# Substitutions in a minibinder against archaeal riboflavin synthase

The target is an archaeal riboflavin synthase.

Target sequence: MGKQVKVGIVDTMFARADMASFAIDEISRRFPGTQIVRSTVPGVKDLAIGCCLLDRKEKPDVLLALGMVGKEPIDTQCGHEASLGIQMAKMKLGKHIVEVFVHEFEGKDEADLHSIFEDRTRKHAANAVLLVSSPEELTKRAGTGVRQGRQDAGRIKKR

Starting binder: SREMTEEEFEIMLLASMYKSLIREAGMTPEQAFNHLLNMSGLSPEIVRKAIAQGEEEMRREQQ

Modelled complex:
Amino acid sequence: MGKQVKVGIVDTMFARADMASFAIDEISRRFPGTQIVRSTVPGVKDLAIGCCLLDRKEKPDVLLALGMVGKEPIDTQCGHEASLGIQMAKMKLGKHIVEVFVHEFEGKDEADLHSIFEDRTRKHAANAVLLVSSPEELTKRAGTGVRQGRQDAGRIKKR
Amino acid sequence: SREMTEEEFEIMLLASMYKSLIREAGMTPEQAFNHLLNMSGLSPEIVRKAIAQGEEEMRREQQ
């Protein structure tokens, strides 16, 4: 039996896609036996506090912080502040918090944006589990150019 | 030099989250209380202290 990993997921009410569902589905399919605990906060600037609260409650081995950054300049500022807060939380908690942010401007349309949300979230969720269960696997991938938000480079179709 | 107790730290985190639930999420105080209880797993007494602190902070920020 492999080590049982506990993943804490913090997502936002304001994201326009159910990113937590993508993460949960990916983890459940690829890493059976993984425990998942989830908390939802209003927006991306709340993710750091949400991670701290979930960590105290559930003591996960690793956290995922999932969010969407809107299109407006003020939203970009909010995204930066949120990311800085998450870095501070990582240092406070002494554990990995894998940040998964998608900017609304990254998609050409709603279908493209949804595809980016799903692919990026699934890849980061899988990496989060590997960080604590198989850290040497990440070392094997160093410098390979594995893409986020799409399939690996050889099979990506333009949209 | 005084270290913050675990309870004080919890109250600080919850007070900050309370303000966001009220101001950004548009929750009623009752909805926010229930959300904080579920989110934290802490006693209602601690959550009420955090709400009192969050409400005081919001009042000061309005001035």

All structures and effects on binding here are a prediction model's presumably sensible guesses, not measurements.

## Glutamate 10 to valine, leucine 14 to threonine, methionine 17 to leucine, serine 20 to glutamate

In the starting binder, Glu10 forms a salt bridge with target Arg56, and Leu14 rests on target Leu53. Binder Met17 covers the target's Val41, Ile49 and Asp46, the last hydrogen-bonded by binder Ser20.

Predicted binding is weaker, so the starting design remains the incumbent. Leu17 keeps the methionine's partners, but Val10 loses the salt bridge, Thr14 hardly reaches the target, and Glu20 sits against target Asp46, where like charges probably repel.

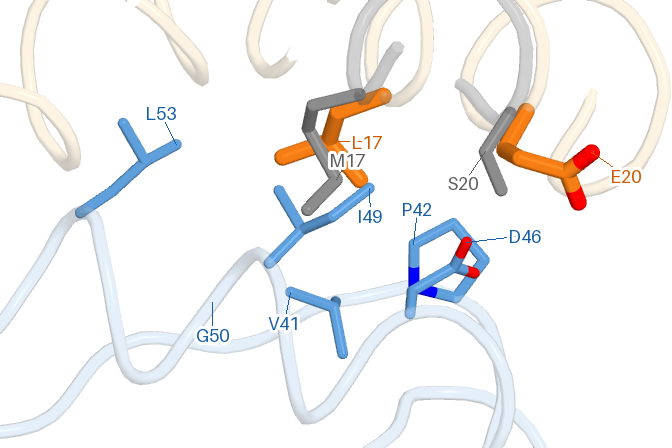
Methionine 17 to leucine and serine 20 to glutamate near target Asp46 and Ile49, with old side chains gray, new ones orange and target residues blue. In every panel, a dashed line is a polar contact in that particular model; some don't hold up in repeat predictions, and the text doesn't count them.

## Glutamate 10 to tyrosine, leucine 14 to threonine, serine 16 to phenylalanine

The binder's Glu10 and Leu14 contact target Arg56 and Leu53 respectively, while its Ser16 only grazes target Ile49.

This candidate is expected to be a stronger binder and becomes the incumbent. Tyr10 and the binder's unchanged Leu42 lie against target Arg56, and Phe16 covers target Ile49. The added packing seems to outweigh lost salt bridges to that arginine and reduced contact with target Leu53.

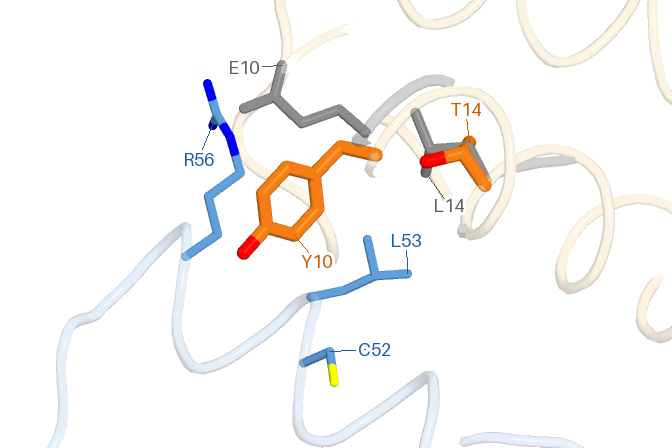
Glutamate 10 to tyrosine and leucine 14 to threonine, beside target Cys52, Leu53 and Arg56.

## Glutamate 6 to aspartate, leucine 13 to phenylalanine, asparagine 38 to serine

The incumbent's Glu6 brushes target Lys92, its Leu13 meets target Ile49 and Cys52, and its Asn38 backbone hydrogen-bonds to target Lys57.

The set is predicted to weaken binding sharply. Asp6 gains a salt bridge and Ser38 keeps the backbone bond, but Phe13 loses target Cys52, and binder Phe16 and Met39 lose their packing. The bulkier ring may unsettle its neighbors.

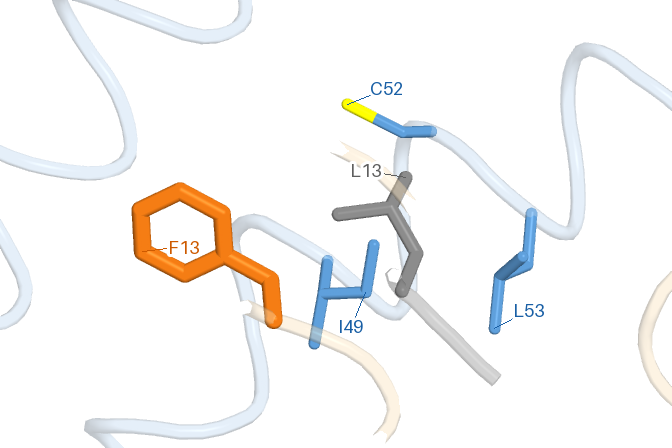
Leucine 13 to phenylalanine, among target Ile49, Cys52 and Leu53.

## Leucine 21 to valine, glutamate 24 to aspartate, alanine 25 to glycine, leucine 42 to isoleucine

Binder Leu21, Glu24 and Ala25 together cover the target's loop residues Met13, Phe14 and Pro42. Binder Leu42 leans on target Arg56.

The result is weaker predicted binding. Val21 and Ile42 keep their partners, but Asp24 and Gly25 scarcely reach the loops, which probably leaves that hydrophobic patch less buried. Glycine may also loosen the helix.

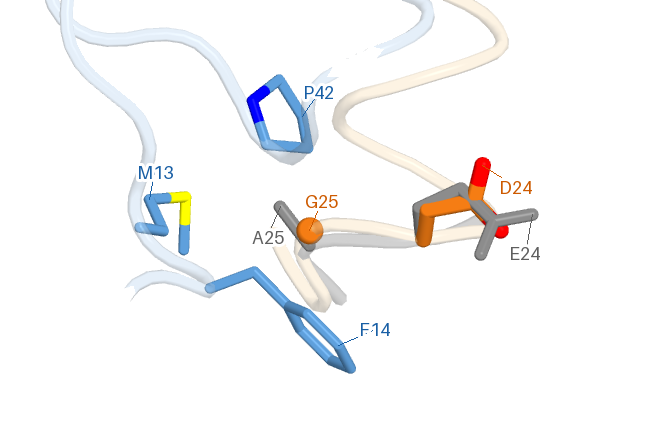
Alanine 25 to glycine and glutamate 24 to aspartate, opposite target Met13, Phe14 and Pro42.

## Phenylalanine 16 to isoleucine, serine 20 to arginine, leucine 21 to phenylalanine, leucine 42 to phenylalanine

The outgoing residues touch target Ile49, Asp46, Pro42 and Arg56, in that order.

Predicted binding is stronger, and all four substitutions pass into the new incumbent. Arg20 forms a salt bridge with target Asp46, Phe21 spans target Met13, Val41 and Pro42, and Ile16 and Phe42 keep the existing partners. Charge pairing and broader hydrophobic cover are plausible causes, though neither is tested alone.

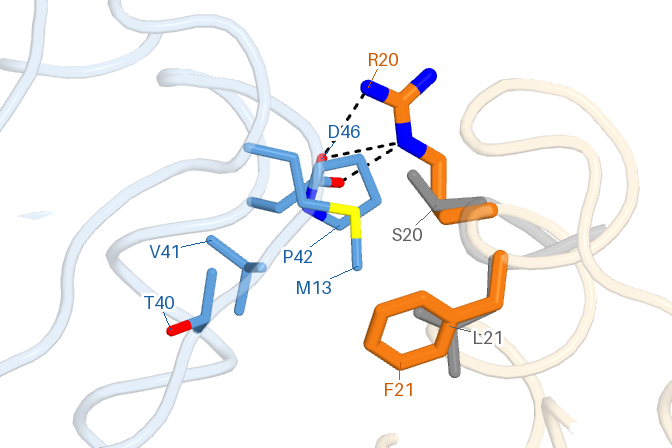
Leucine 21 to phenylalanine and serine 20 to arginine, with target Met13, Val41, Pro42 and Asp46.

## Arginine 20 to lysine, asparagine 38 to aspartate, glycine 41 to tryptophan

In the binder, Arg20 pairs with target Asp46, Asn38 bonds to target Lys57, and Gly41 skims target Arg56 and Lys57.

This is expected to be a much weaker binder. Lys20 and Asp38 preserve the polar contacts, and Trp41 lies across target Leu53, Arg56 and Lys57. However, binder Met39 and Ser40 lose their contacts, suggesting that tryptophan distorts the turn out of the second helix.

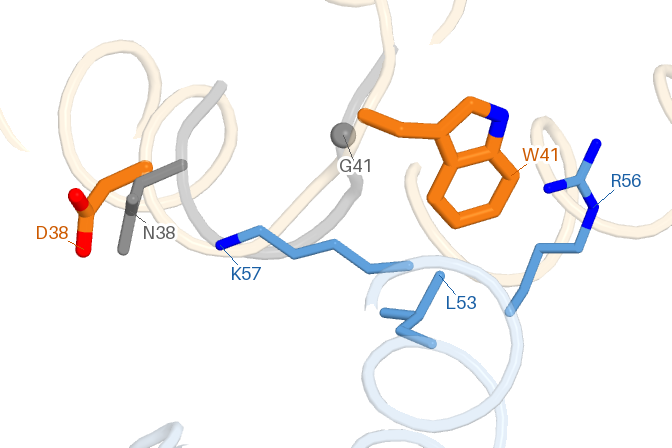
Glycine 41 to tryptophan and asparagine 38 to aspartate, near target Leu53, Arg56 and Lys57.

## Tyrosine 10 to aspartate, arginine 20 to serine, glutamate 24 to aspartate, phenylalanine 42 to leucine

Binder Tyr10 and Phe42 both touch target Arg56, while binder Arg20 and Glu24 engage target Asp46 and Phe14.

Predicted binding is far weaker. Asp10 gains a salt bridge to target Arg56, but Leu42 makes no lasting contact. Target Asp46 now has only a hydrogen bond from Ser20 in place of its salt bridge, with the negative Asp24 nearby. Both packing and electrostatics probably suffer.

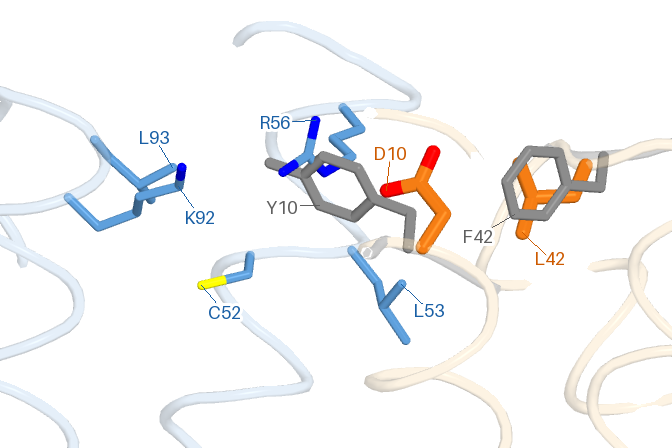
Tyrosine 10 to aspartate and phenylalanine 42 to leucine, around target Cys52 and Arg56.

## Tyrosine 10 to aspartate, methionine 17 to leucine, arginine 20 to serine

The incumbent's Tyr10 touches target Cys52 and Arg56, and its Met17 and Arg20 converge on target Asp46.

These changes are predicted to weaken binding greatly. Leu17 retains the methionine's partners, but Asp10 leaves target Cys52 and Ser20 gives up the charge pair. New salt bridges to target Arg56, from binder Asp10 and Glu6, apparently cannot compensate.

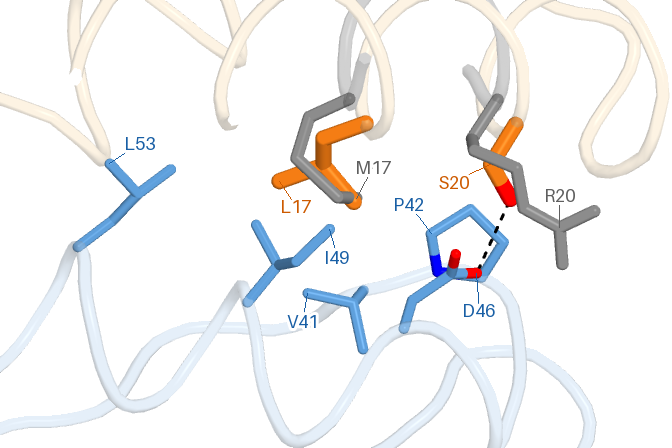
Methionine 17 to leucine and arginine 20 to serine, facing target Val41, Asp46 and Ile49.

## Tyrosine 10 to tryptophan, isoleucine 16 to aspartate, phenylalanine 21 to leucine, asparagine 38 to glutamate

On the target, the tyrosine covers Cys52 and Arg56, the isoleucine Ile49, and the phenylalanine Met13, Val41 and Pro42. The asparagine bonds to target Lys57.

The candidate is expected to bind more weakly. Trp10 adds target Leu53 and Glu38 a salt bridge, but Asp16 nearly loses target Ile49 and Leu21 keeps only target Pro42. The hydrophobic losses likely dominate.

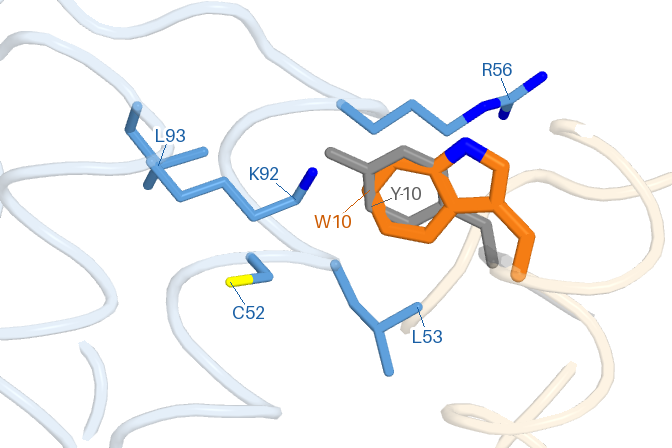
Tyrosine 10 to tryptophan, beside target Cys52, Leu53 and Arg56.

## Phenylalanine 9 to tyrosine, isoleucine 16 to leucine, phenylalanine 21 to arginine, serine 40 to alanine

Binder Phe9, Ile16 and Phe21 rest on the target's Lys92, Ile49 and Pro42 patch respectively. The binder's Ser40 backbone bonds to target Arg56.

Predicted binding is much weaker, and the model cannot place the binder reliably, so new contacts are unknown. Putting the charged Arg21 on a hydrophobic patch is one possible cause.

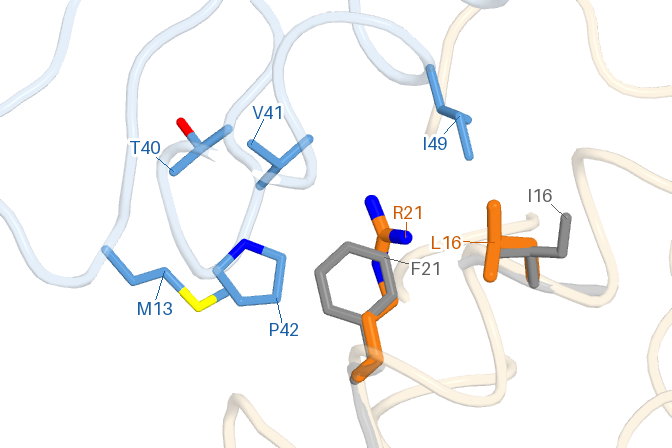
Phenylalanine 21 to arginine and isoleucine 16 to leucine, overlaid on the incumbent's pose near target Met13, Pro42 and Ile49.

## Arginine 20 to tyrosine, glutamate 24 to glycine, asparagine 38 to phenylalanine

These polar binder residues contact target Asp46, Phe14 and Lys57 respectively.

Replacing them is predicted to weaken binding severely, leaving no trustworthy arrangement of the complex. Tyrosine cannot supply the salt bridge and glycine may destabilize the helix, but these are inferences from chemistry alone.

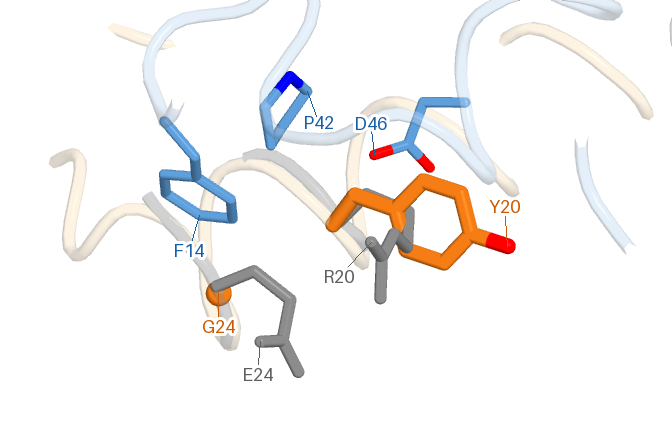
Arginine 20 to tyrosine and glutamate 24 to glycine, superimposed on the incumbent's pose by target Phe14 and Asp46.

## Methionine 17 to phenylalanine, arginine 20 to glutamate, phenylalanine 21 to tyrosine

Together, the old side chains cover target Met13, Val41, Pro42, Asp46 and Ile49.

A far weaker binder is expected, and its position is uncertain. Glu20 would again face the target's Asp46, so repulsion is a reasonable suspicion, although either new ring could also fit poorly.

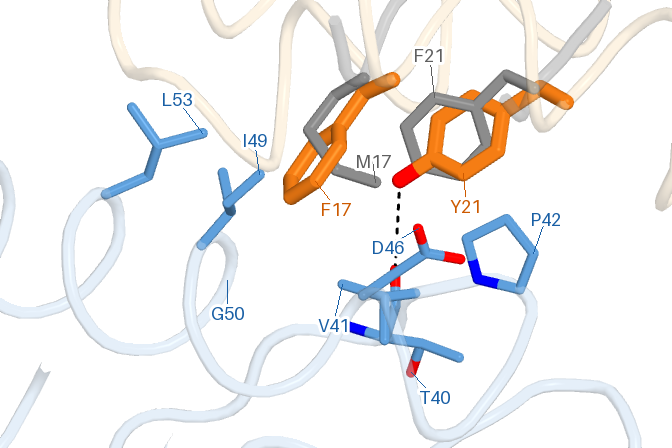
Methionine 17 to phenylalanine and phenylalanine 21 to tyrosine, with target Val41, Pro42 and Ile49.

## Isoleucine 16 to leucine, asparagine 38 to tryptophan, phenylalanine 42 to glutamate

The incumbent's Ile16, Asn38 and Phe42 meet target Ile49, Lys57 and Arg56 respectively.

Predicted binding comes out weaker. Leu16 keeps its partner, Trp38 adds target Arg38 and Ser39, and Glu42 forms a salt bridge with target Arg56. The contacts offer no clear explanation, though losing the Phe42 ring and binder Ser40's backbone bond may matter.

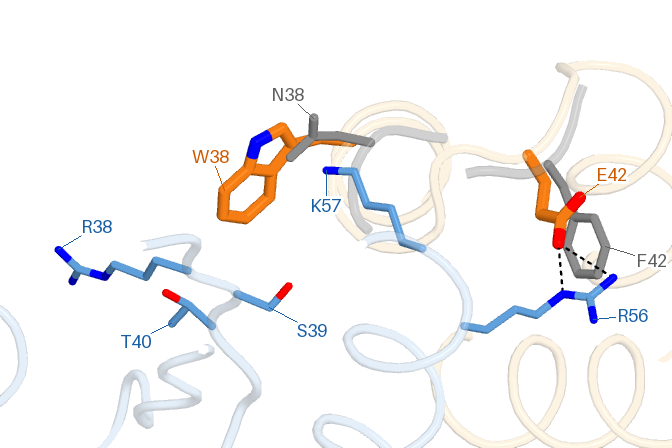
Asparagine 38 to tryptophan and phenylalanine 42 to glutamate, near target Arg38, Ser39 and Arg56.

## Tyrosine 10 to arginine, leucine 13 to phenylalanine, methionine 39 to isoleucine

Binder Tyr10 lies on target Cys52 and Arg56, while binder Leu13 and Met39 share target Leu53.

Binding is predicted to be much weaker, with no dependable docking. Arg10 may repel the target's arginine, and the reshaped hydrophobic side chains may fit its helix badly.

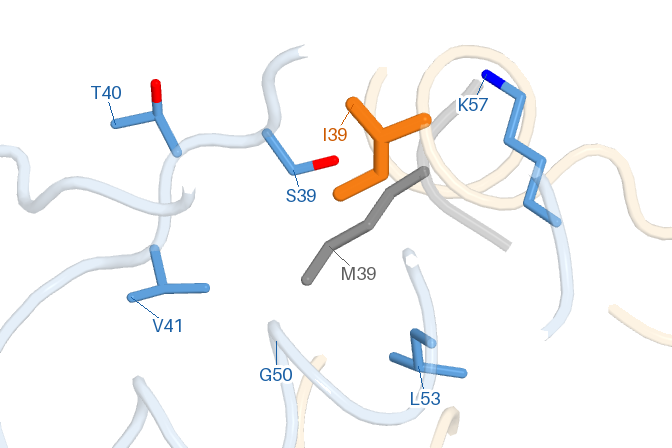
Methionine 39 to isoleucine, laid onto the incumbent's pose near target Val41 and Leu53.

## Tyrosine 10 to glutamate, phenylalanine 21 to tryptophan, phenylalanine 42 to aspartate

The binder's Tyr10 and Phe42 press against target Arg56, and its Phe21 covers the patch around target Pro42.

This combination is predicted to weaken binding greatly, and no convincing complex emerges. Acids seem poor replacements for the rings around the arginine, though the bulk of Trp21 could contribute.

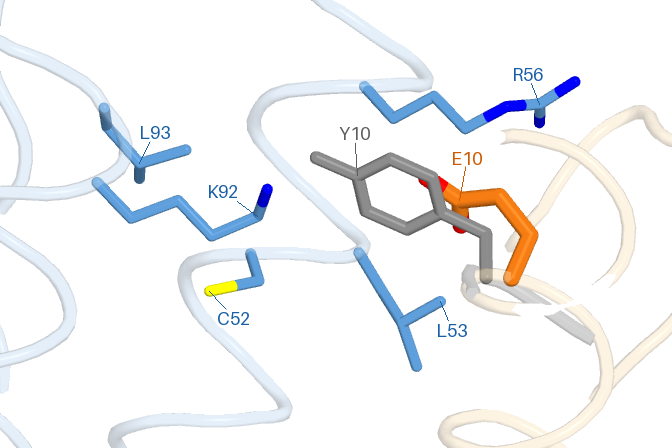
Tyrosine 10 to glutamate, placed on the incumbent's pose beside target Cys52 and Arg56.

## Methionine 17 to tryptophan, glutamate 24 to tryptophan, asparagine 38 to tryptophan, glycine 41 to glutamate

Binder Met17 sits on target Val41, Asp46 and Ile49, and binder Glu24 on target Phe14. The asparagine and glycine adjoin target Lys57.

The candidate is expected to be a much weaker binder. Its placement is too doubtful to assign contacts, but Trp17 may be too large for the center of the interface.

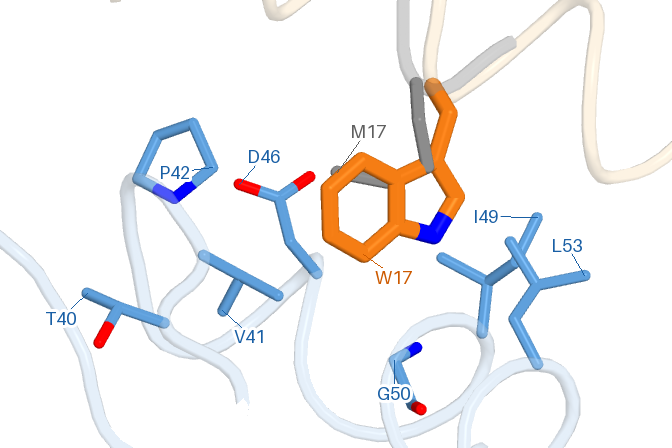
Methionine 17 to tryptophan, among target Val41, Asp46 and Ile49.

## Leucine 13 to alanine, alanine 25 to methionine, glycine 41 to glutamate

The incumbent's Leu13 spans target Ile49 and Leu53, its Ala25 meets target Met13 and Pro42, and its Gly41 grazes target Arg56.

Predicted binding weakens sharply. Met25 keeps the same partners and Glu41 gains a salt bridge to the arginine, but Ala13 loses target Leu53. Binder Met39 and Ser40 also lose contacts, as with Trp41, hinting that the loop needs glycine.

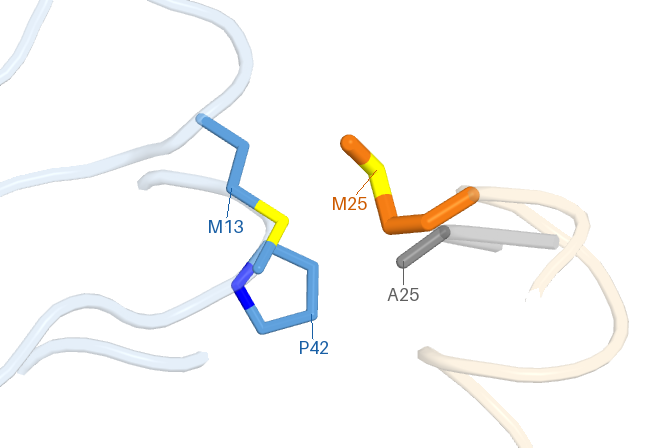
Alanine 25 to methionine, against target Met13 and Pro42.

## Threonine 14 to leucine, isoleucine 16 to valine, alanine 25 to phenylalanine

In the binder, Thr14 just reaches target Leu53, Ile16 contacts target Ile49, and Ala25 tucks against target Met13 and Pro42.

Much weaker binding is predicted. Leu14 regains its packing, Val16 holds its partner and Phe25 adds target Phe14, yet binder Phe21 loses target Met13 and Val41, and binder Leu13 loses target Leu53. The larger side chains may displace better-placed neighbors.

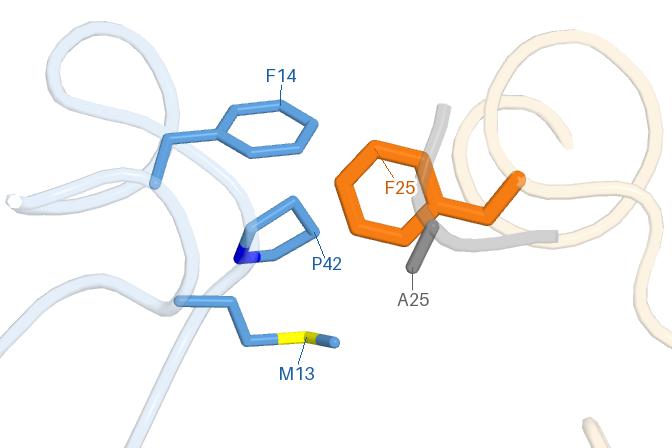
Alanine 25 to phenylalanine, by target Met13, Phe14 and Pro42.

## The resulting design and what the target wants

The best design by predicted binding is the fifth candidate. It carries Tyr10 and Thr14 from the second, plus its own Ile16, Arg20, Phe21 and Phe42.

Final binder: SREMTEEEFYIMLTAIMYKRFIREAGMTPEQAFNHLLNMSGFSPEIVRKAIAQGEEEMRREQQ

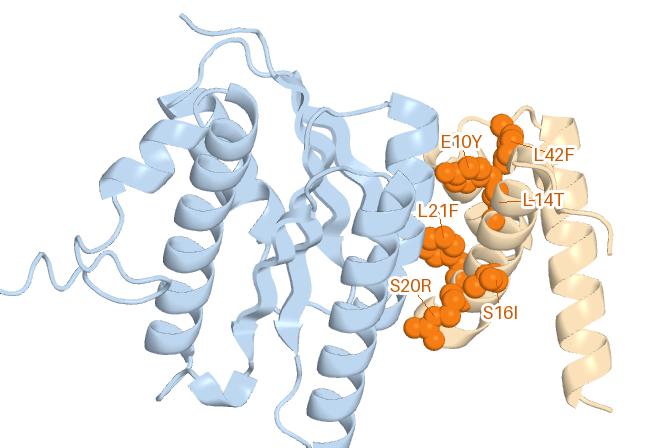
The final complex, with the target pale blue, the binder pale orange and side chains that differ from the start as orange spheres.

The predictions favor a hydrophobic stripe along the binder's first helix: Leu13, Ile16 and Met17 around target Ile49, then Phe21 and a small Ala25 on target Met13 and Pro42. Beside that stripe, they favor binder Arg20 opposite target Asp46, and a Glu24 long enough to reach target Phe14. Target Arg56 appears better served by the binder's aromatic Tyr10 and Phe42 than by acidic partners. Binder Met39 on target Leu53 also looks worth preserving, since that contact disappears in many candidates predicted to bind more weakly.

Because substitutions come in groups, each preference is an inference. With that caution, the predictions argue against acids near target Asp46, charges at binder positions 16 and 21, bulky replacements at binder positions 13, 17 and 25, and giving up the binder's Gly41.